# Mutating a minibinder against a GrpB family protein

The target was a bacterial GrpB family protein, possibly a single domain of it.

Target sequence: MNQPQLQKYSEDWTSLFKFEAEKVNAILGATVKDIQHIGSTSIPGIIAKPIIDIGVLVDSIDDISFFTEKVTPLGYVYKPDMSSAERIFLRKGNPVAYHLSIASPKHTFWERQILFRDYLKKHPELIEEYNDLKLKNIRVTPEEDFIDLSRSKIYNQGKGDFVVKILKLAKEEKSTG

The starting design was a three-helix minibinder of 63 residues: MSKSSEEKKLLRYRRDLMELMSPDERAKFQRLKEKFRKENGKDEAAVLELALFYYSSFFFQNF

A model of the two together, with the target as the first chain:
Amino acid sequence: MNQPQLQKYSEDWTSLFKFEAEKVNAILGATVKDIQHIGSTSIPGIIAKPIIDIGVLVDSIDDISFFTEKVTPLGYVYKPDMSSAERIFLRKGNPVAYHLSIASPKHTFWERQILFRDYLKKHPELIEEYNDLKLKNIRVTPEEDFIDLSRSKIYNQGKGDFVVKILKLAKEEKSTG
Amino acid sequence: MSKSSEEKKLLRYRRDLMELMSPDERAKFQRLKEKFRKENGKDEAAVLELALFYYSSFFFQNF
């Protein structure tokens, strides 16, 4: 099995992000406008798989091969079926340890990730709700899907409902604040 | 939970998710529906359920 298990938040995740982000920044050079820690491991108090999500902001992602070839020496594998015009997606590690997402400000991926992260950071009660949801979904997941939560219908549906709620709340706050 | 209640929940989820999608993401969702329609015949309920399942896995990859 190549997927890690859910763990409590660890300050080590911040260090892992920083060291890897330095490598990504160096190899991508001047194309990098910003690099941020995104996804669940960027949120103190979260329960998550220890997969470090690194977001990279560049001016354009039209030249896919430029980015994917540049980061291959770091161990990243391009995942075209998980990529889109919104972002280039790559994975590193076995079991998976890093997700690398390269995006442009012309699309919605970057802003959406930042909105989700920042909104949850401000709302500890919603962090607890998300943690409870993840733990509940483990208990109701069919046995053969238990190890790979990313494929569980129950886990994905419950997670999807929550993420949609947070993004809507975050967008409402931004438009009124 | 009744079957009707679960259907209403699924339809609300579909609507809310569609509202968040960019044009590119909507295109990816439609391609998934066509793929599953070819593989599963004309059972539109099954096609929709499969498409939402796989699209959700894609959409929420980084959450």

The site took in the target's Met82 to Phe89 stretch, a helix bearing Arg112, Gln113 and Phe116, and a helical run from Lys153 to Lys171. Binding changes were judged by a computed score of the modelled interface, so all structures and outcomes here are predictions, not measurements.

Round 1. L20V/E25R/F60H was predicted to diminish binding sharply, and the starting design remained the running best. The variant could not be placed reliably. Binder Leu20 and Phe60 had covered a nonpolar patch around target Val164, while binder Glu25 had formed a salt bridge with target Arg112. Poorer coverage, repulsion between two arginines, or both may have been responsible.

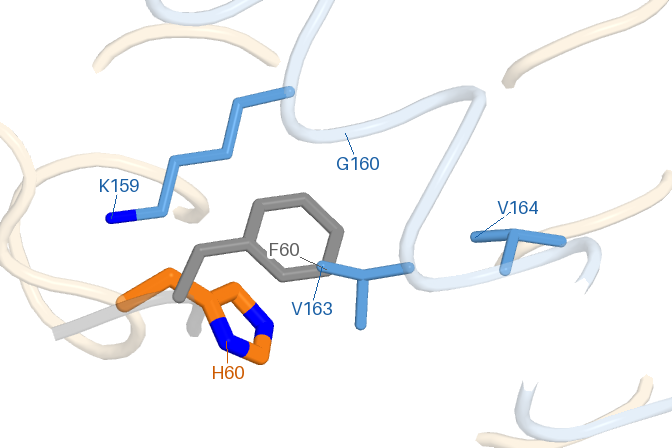
F60H, overlaid on the earlier pose, with the old side chain gray, the new one orange, and target Lys159, Gly160, Val163 and Val164 blue. In every panel, a dashed line is a polar contact in that particular model; the text goes by what most predictions agree on, which may be fewer bonds.

Round 2. Q61D/F63Q brought a large predicted loss, with no dependable binding mode. Binder Gln61 had rested against target Met82 and Phe89, and binder Phe63 had nestled among target Arg112, Gln113, Phe116 and Val163. Adding a charge and removing an aromatic ring probably suited these partly nonpolar surroundings poorly.

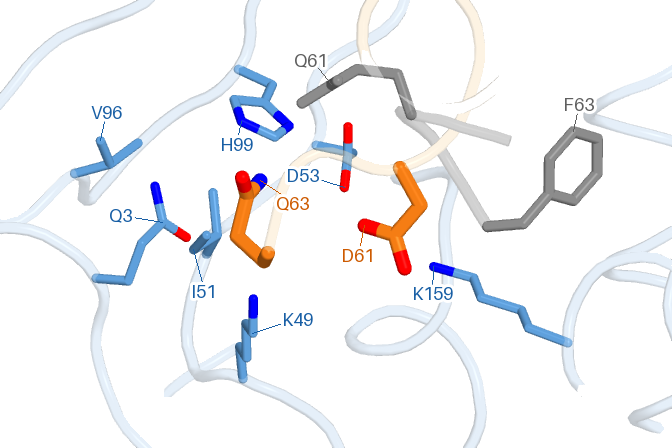
Q61D/F63Q, overlaid on the earlier pose, with target Lys49, Asp53, His99 and Lys159.

Round 3. L10H/E19K/E25S was far inferior by the score, and its placement was uncertain. In the binder's first helix, Leu10 had made no lasting contact and Glu19 had only grazed target Lys168. The salt bridge from binder Glu25 to target Arg112 was therefore the likeliest casualty, although its removal was not tested alone.

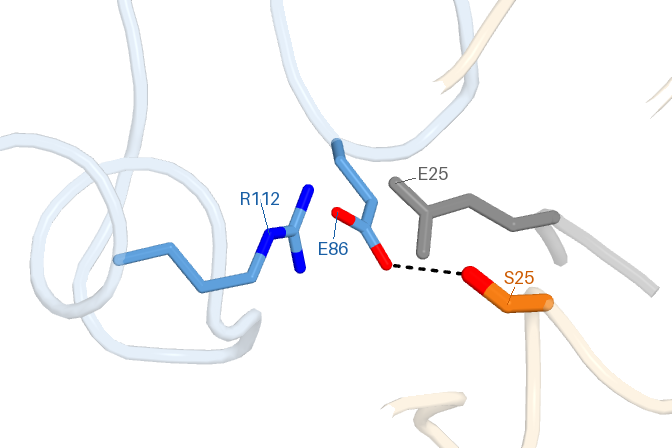
E25S with target Glu86 and Arg112.

Round 4. Y13F/F53L/F58V was predicted to be harmless but no improvement, and was not kept. Binder Phe13 still lay against target Gly160 and Asp161, and binder Val58 still met target Met82. Binder Leu53 lost the contacts that phenylalanine had made with target Arg151 and Lys153. Neither the hydroxyl nor the two removed rings seemed essential, though a new hydrogen bond from binder Asp24 to target His107 may have compensated.

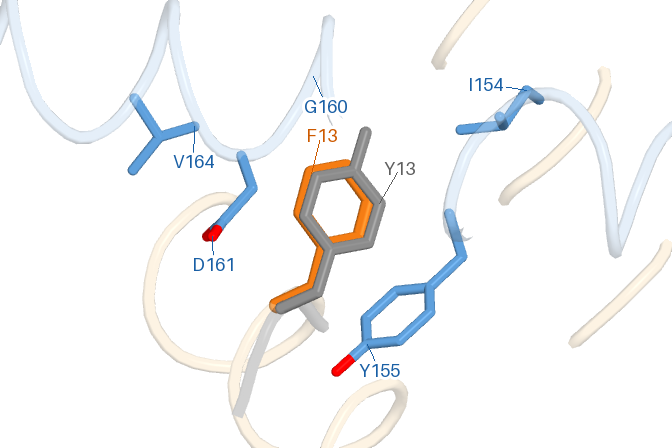
Y13F with target Gly160, Asp161 and Val164.

Round 5. F53L/Y54D/F63Y was predicted to boost binding and became the running best. At the binder's tip, Tyr63 kept the ring against target Phe116 and Val163, reached Leu167, and added hydrogen bonds to Gln113 and, through its backbone, Tyr130. In the third helix, binder Asp54 paired with target Lys153, where tyrosine had made no steady contact. Binder Leu53 now touched target Lys153, Ile154 and Gln157, unlike in round 4, so its contacts depended on context. Any of the three mutations could have contributed.

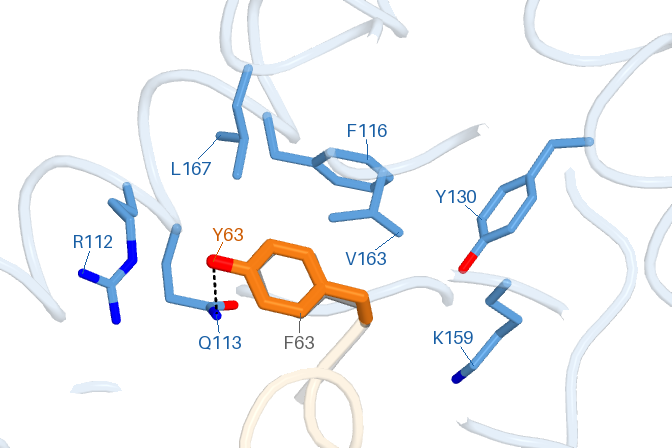
F63Y with target Gln113, Phe116, Tyr130 and Val163.

Round 6. F59W/Y63E was predicted to be very harmful, leaving no trustworthy pose. Binder Phe59 had leaned on target Arg112, where tryptophan may have been too bulky. Glutamate at binder position 63 probably could not replace a ring against target Phe116 and Val163, despite the positive charges nearby.

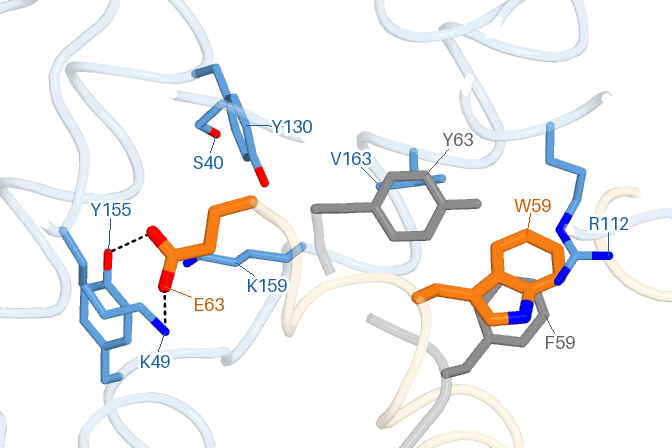
F59W/Y63E with target Arg112, Tyr130, Lys159 and Val163.

Round 7. For S22R/S56Q/Q61I, the predicted loss was large and the binder's position unresolved. Binder Ser22 had hydrogen-bonded to target Glu86, binder Ser56 had touched target Gln157, and binder Gln61 had bonded to the backbone of target Met82. Enlarging two serines may have crowded the interface, and isoleucine offered no side-chain hydrogen bond.

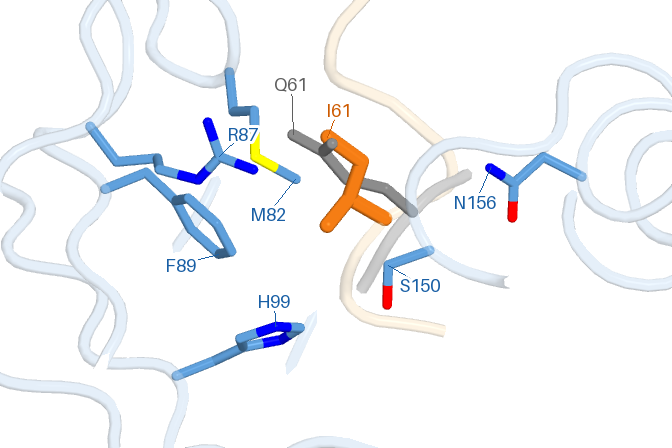
Q61I with target Met82, Phe89 and Ser150.

Round 8. Y13D/F60W/Y63E proved far inferior by the score and could not be docked with confidence. Binder Tyr13 had lain against target Asp161, so aspartate there risked repulsion. Binder Phe60 had fitted against target Gly160 and Val163, perhaps with no room for tryptophan, and the binder's terminal ring was again removed.

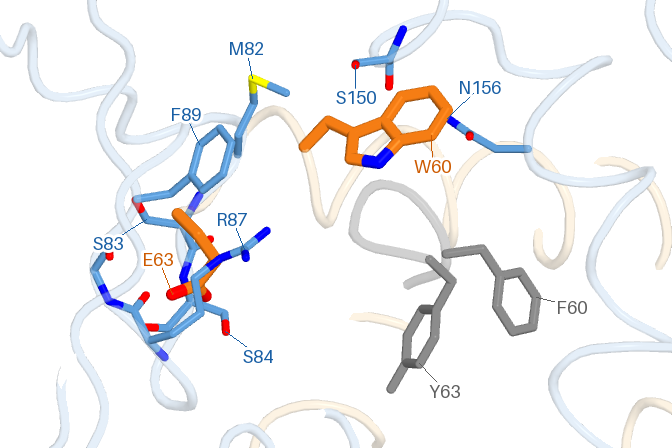
F60W/Y63E, overlaid on the earlier pose, with target Met82, Arg87, Phe89 and Asn156.

Round 9. D16K/L17F/F58E was predicted to diminish binding and was discarded. Reversing the charge at binder position 16 broke its salt bridge with target Lys168, although binder Glu19 took up that partner. Binder Phe17 lost leucine's contact with target Val164, and binder Glu58 only skimmed the target, where phenylalanine had covered Met82, Ser83 and Ser84. Looser packing at all three positions was a plausible cause.

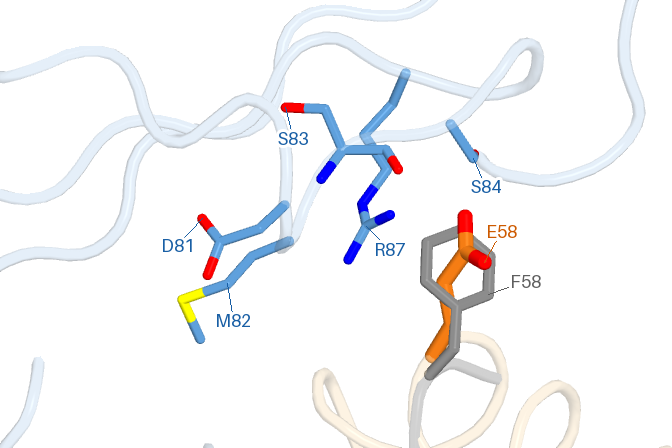
F58E with target Met82, Ser83, Ser84 and Arg87.

Round 10. D16M/F60Y produced a large predicted loss. Binder Met16 touched target Val164 but gave up the bridge to Lys168, which again passed to binder Glu19. Binder Tyr60 kept all of phenylalanine's contacts, while binder Leu17 left target Val164 and binder Asn62 lost its hydrogen bond to target Asp53. An awkwardly buried hydroxyl was possible, but the contacts did not fully explain so steep a drop.

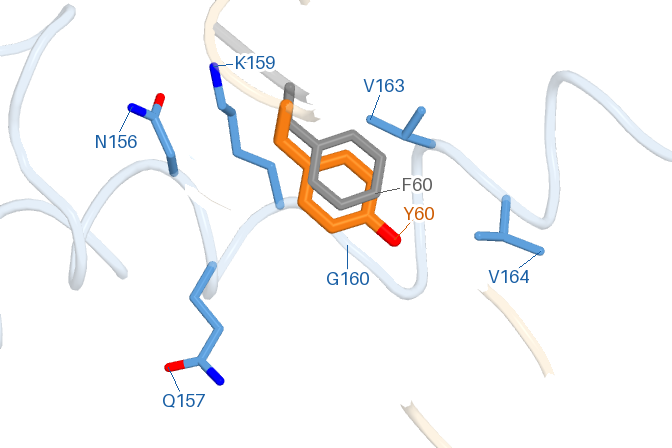
F60Y with target Asn156, Gly160, Val163 and Val164.

Round 11. L20F/F59D was predicted to be strongly harmful, and no reliable complex emerged. Binder Leu20 had sat against target Val164 and Leu167 while its backbone bonded to target Arg112, an arrangement a rigid ring may have disturbed. Aspartate at binder position 59 could in principle attract that arginine, but lacked phenylalanine's broad face for packing.

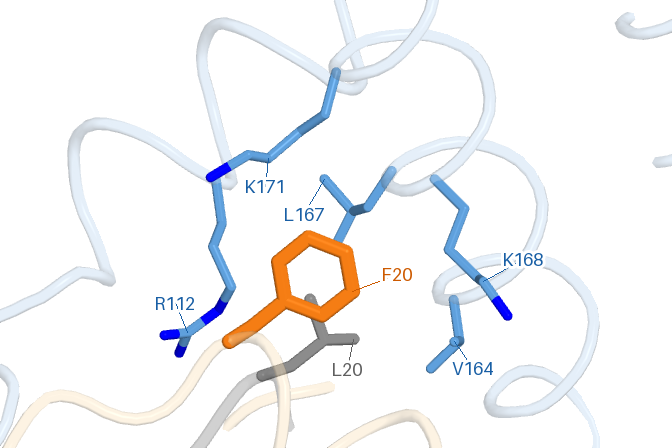
L20F with target Arg112, Val164 and Leu167.

Round 12. S57L/Q61V was superior by the score, and both mutations joined the running best. Binder Leu57 traded a backbone hydrogen bond to target Asn156 for contact with Met82 and Arg151, while staying against Lys153. Binder Val61 gave up glutamine's hydrogen bond but touched target Phe89 and Ser150 as well as Met82. Better nonpolar packing may have outweighed the lost bonds, perhaps helped by new ones from binder Lys28 to the backbone of target Asp81 and Ser83.

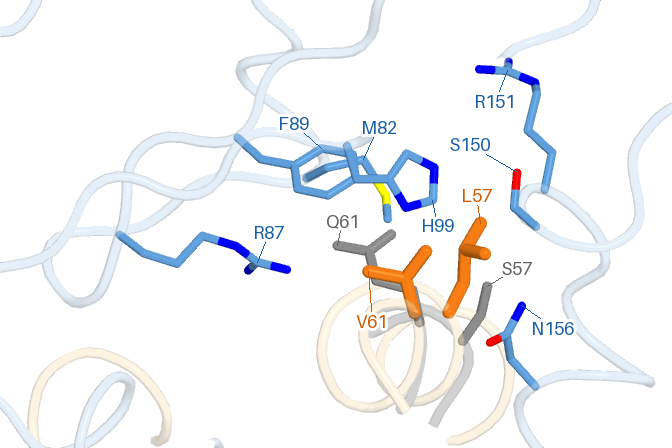
S57L/Q61V with target Met82, Phe89, Ser150 and Arg151.

Round 13. S56W/Y63F was predicted to diminish binding greatly. Binder Phe63 retained the ring contacts but lost the hydrogen bond to target Gln113, and its backbone bonded to target Lys159 instead of Ser40 and Tyr130. This agreed with round 5 in suggesting a useful hydroxyl. However, binder Trp56 also brought much more bulk against target Asn156, Gln157 and Lys159, so the cause was not isolated.

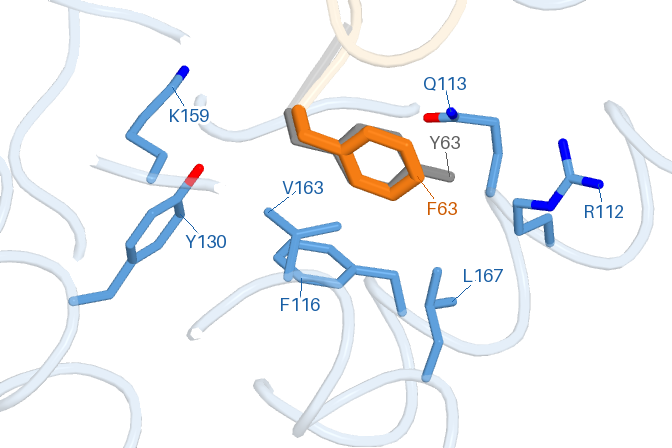
Y63F with target Gln113, Phe116, Tyr130 and Lys159.

Round 14. With D24E/D54M/V61A came another large predicted loss. Binder Glu24 kept the contact with target Ala85, but binder Met54 lost hold of target Lys153, which paired with binder Glu49 instead. Binder Ala61 still reached target Phe89 but no longer Met82 or Ser150. The original salt bridge, valine's fuller packing, or both probably mattered.

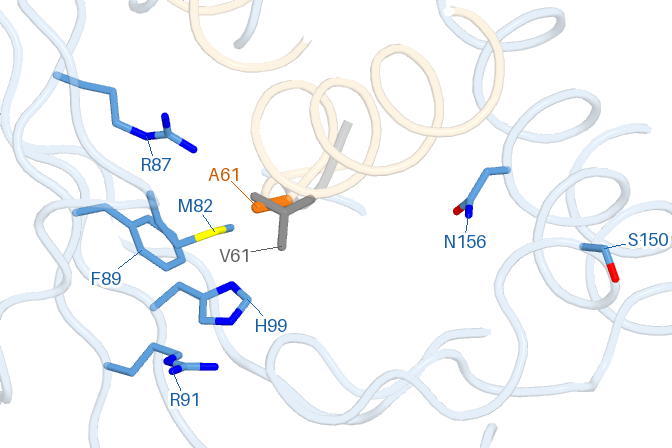
V61A with target Met82, Phe89 and Ser150.

Round 15. F58A/F60D was far inferior by the score, with no credible pose. Alanine removed the binder ring that had covered target Met82 to Ser84, although valine had been tolerated there in round 4. The stronger suspect was binder Asp60, which put a charge where phenylalanine had met target Gly160, Val163 and Val164.

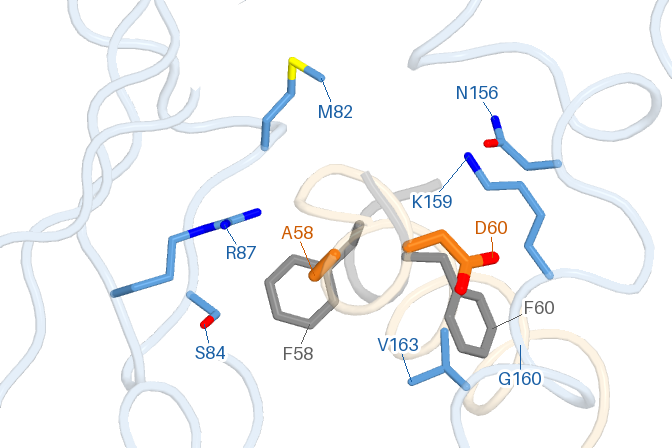
F58A/F60D with target Met82, Ser84, Gly160 and Val163.

Round 16. E25Q/L57Y was predicted to be very harmful. Binder Tyr57 kept leucine's partners and even added a hydrogen bond to target Arg151. Binder Gln25 replaced a like-charge encounter with target Glu86 by a hydrogen bond, but forfeited the salt bridge to Arg112, and binder Ser22 let go of target Glu86. The lost bridge may have outweighed the new bonds, though tyrosine's bulk could also have been costly.

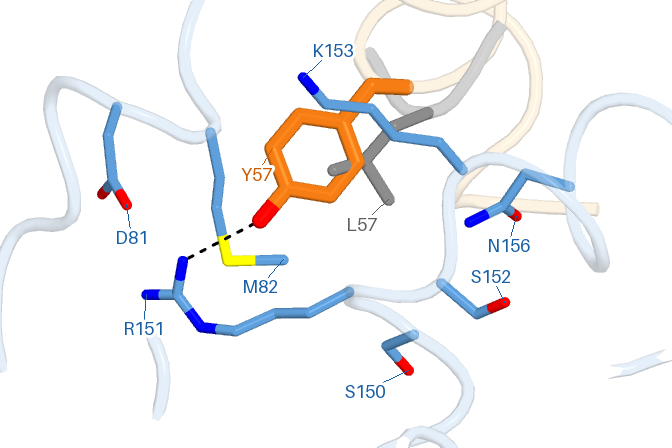
L57Y with target Met82, Arg151 and Lys153.

Round 17. D16L/L20T/K28F gave a steep predicted loss and an unsettled binding mode. Nonpolar replacements could reproduce neither binder Asp16's salt bridge with target Lys168 nor binder Lys28's bonds to the target backbone. Threonine was also smaller and more polar than binder Leu20, which had spanned target Val164, Leu167 and Lys171. Each was a plausible cause.

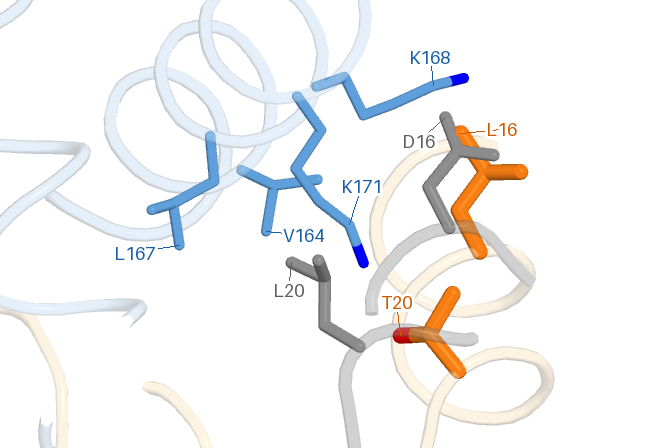
D16L/L20T, overlaid on the earlier pose, with target Val164, Leu167, Lys168 and Lys171.

Round 18. S22G/R26K/L57T yielded a predicted gain and became the running best. In the binder's loop, Gly22 lost serine's hydrogen bond to target Glu86, but the backbones of binder Asp24 and Glu25 now bonded to that residue, perhaps because glycine let the loop adjust. Binder position 26 made no steady contact before or after. Binder Thr57 stayed against target Met82 and Arg151 while leaving Lys153, suggesting that leucine's full size was unnecessary.

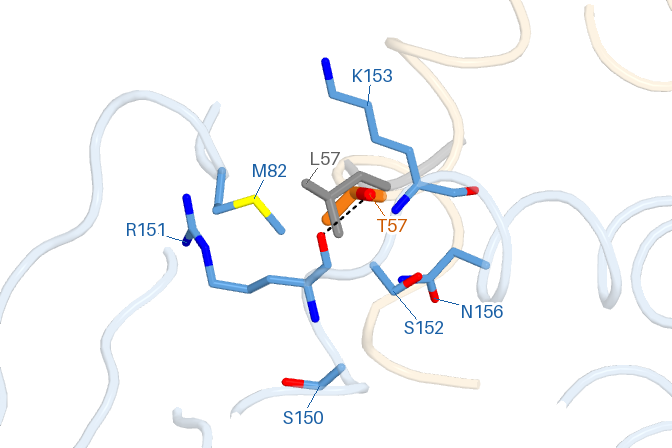
L57T with target Met82, Arg151 and Lys153.

The round 18 design was the overall best, far superior to the start by the score and with a confidently predicted interface. It carried S22G/R26K/F53L/Y54D/S57T/Q61V/F63Y.

Final sequence: MSKSSEEKKLLRYRRDLMELMGPDEKAKFQRLKEKFRKENGKDEAAVLELALLDYSTFFFVNY

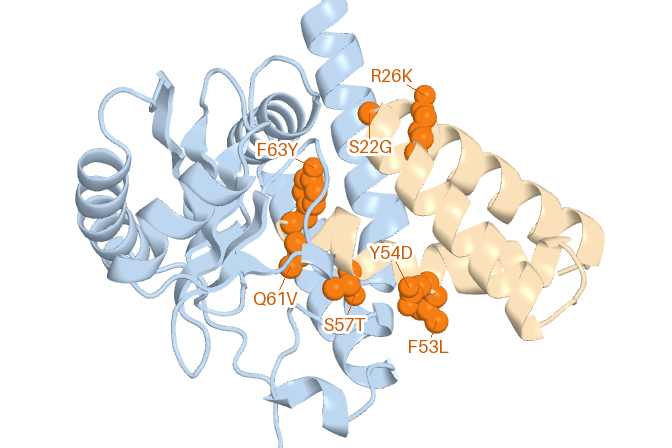
The final complex, with the target pale blue, the binder pale orange and the side chains that differ from the start as orange spheres.

Because mutations always came in groups, the target's preferences at single positions remained inferences. The predictions favored a binder anchored by its C-terminal end: Phe60 against target Gly160 and Val163, a compact nonpolar Val61 against target Met82 and Phe89, and Tyr63 offering a ring to target Phe116 and a hydrogen bond to Gln113. Binder Asn62, never mutated, bonded to target Asp53, Arg87 and Ser101.

Around that anchor, the predictions favored acidic residues at binder positions 16, 25 and 54, facing target Lys168, Arg112 and Lys153 respectively. They also favored leucine at binder position 20, a small residue at 22 and 56, and a modest side chain such as threonine or leucine at 57. Binder position 58 tolerated phenylalanine or valine. The changes to avoid, by these predictions, were removing those salt bridges, replacing binder Leu20 or Phe60 even with similar residues, and putting acidic side chains in place of the binder's contacting rings.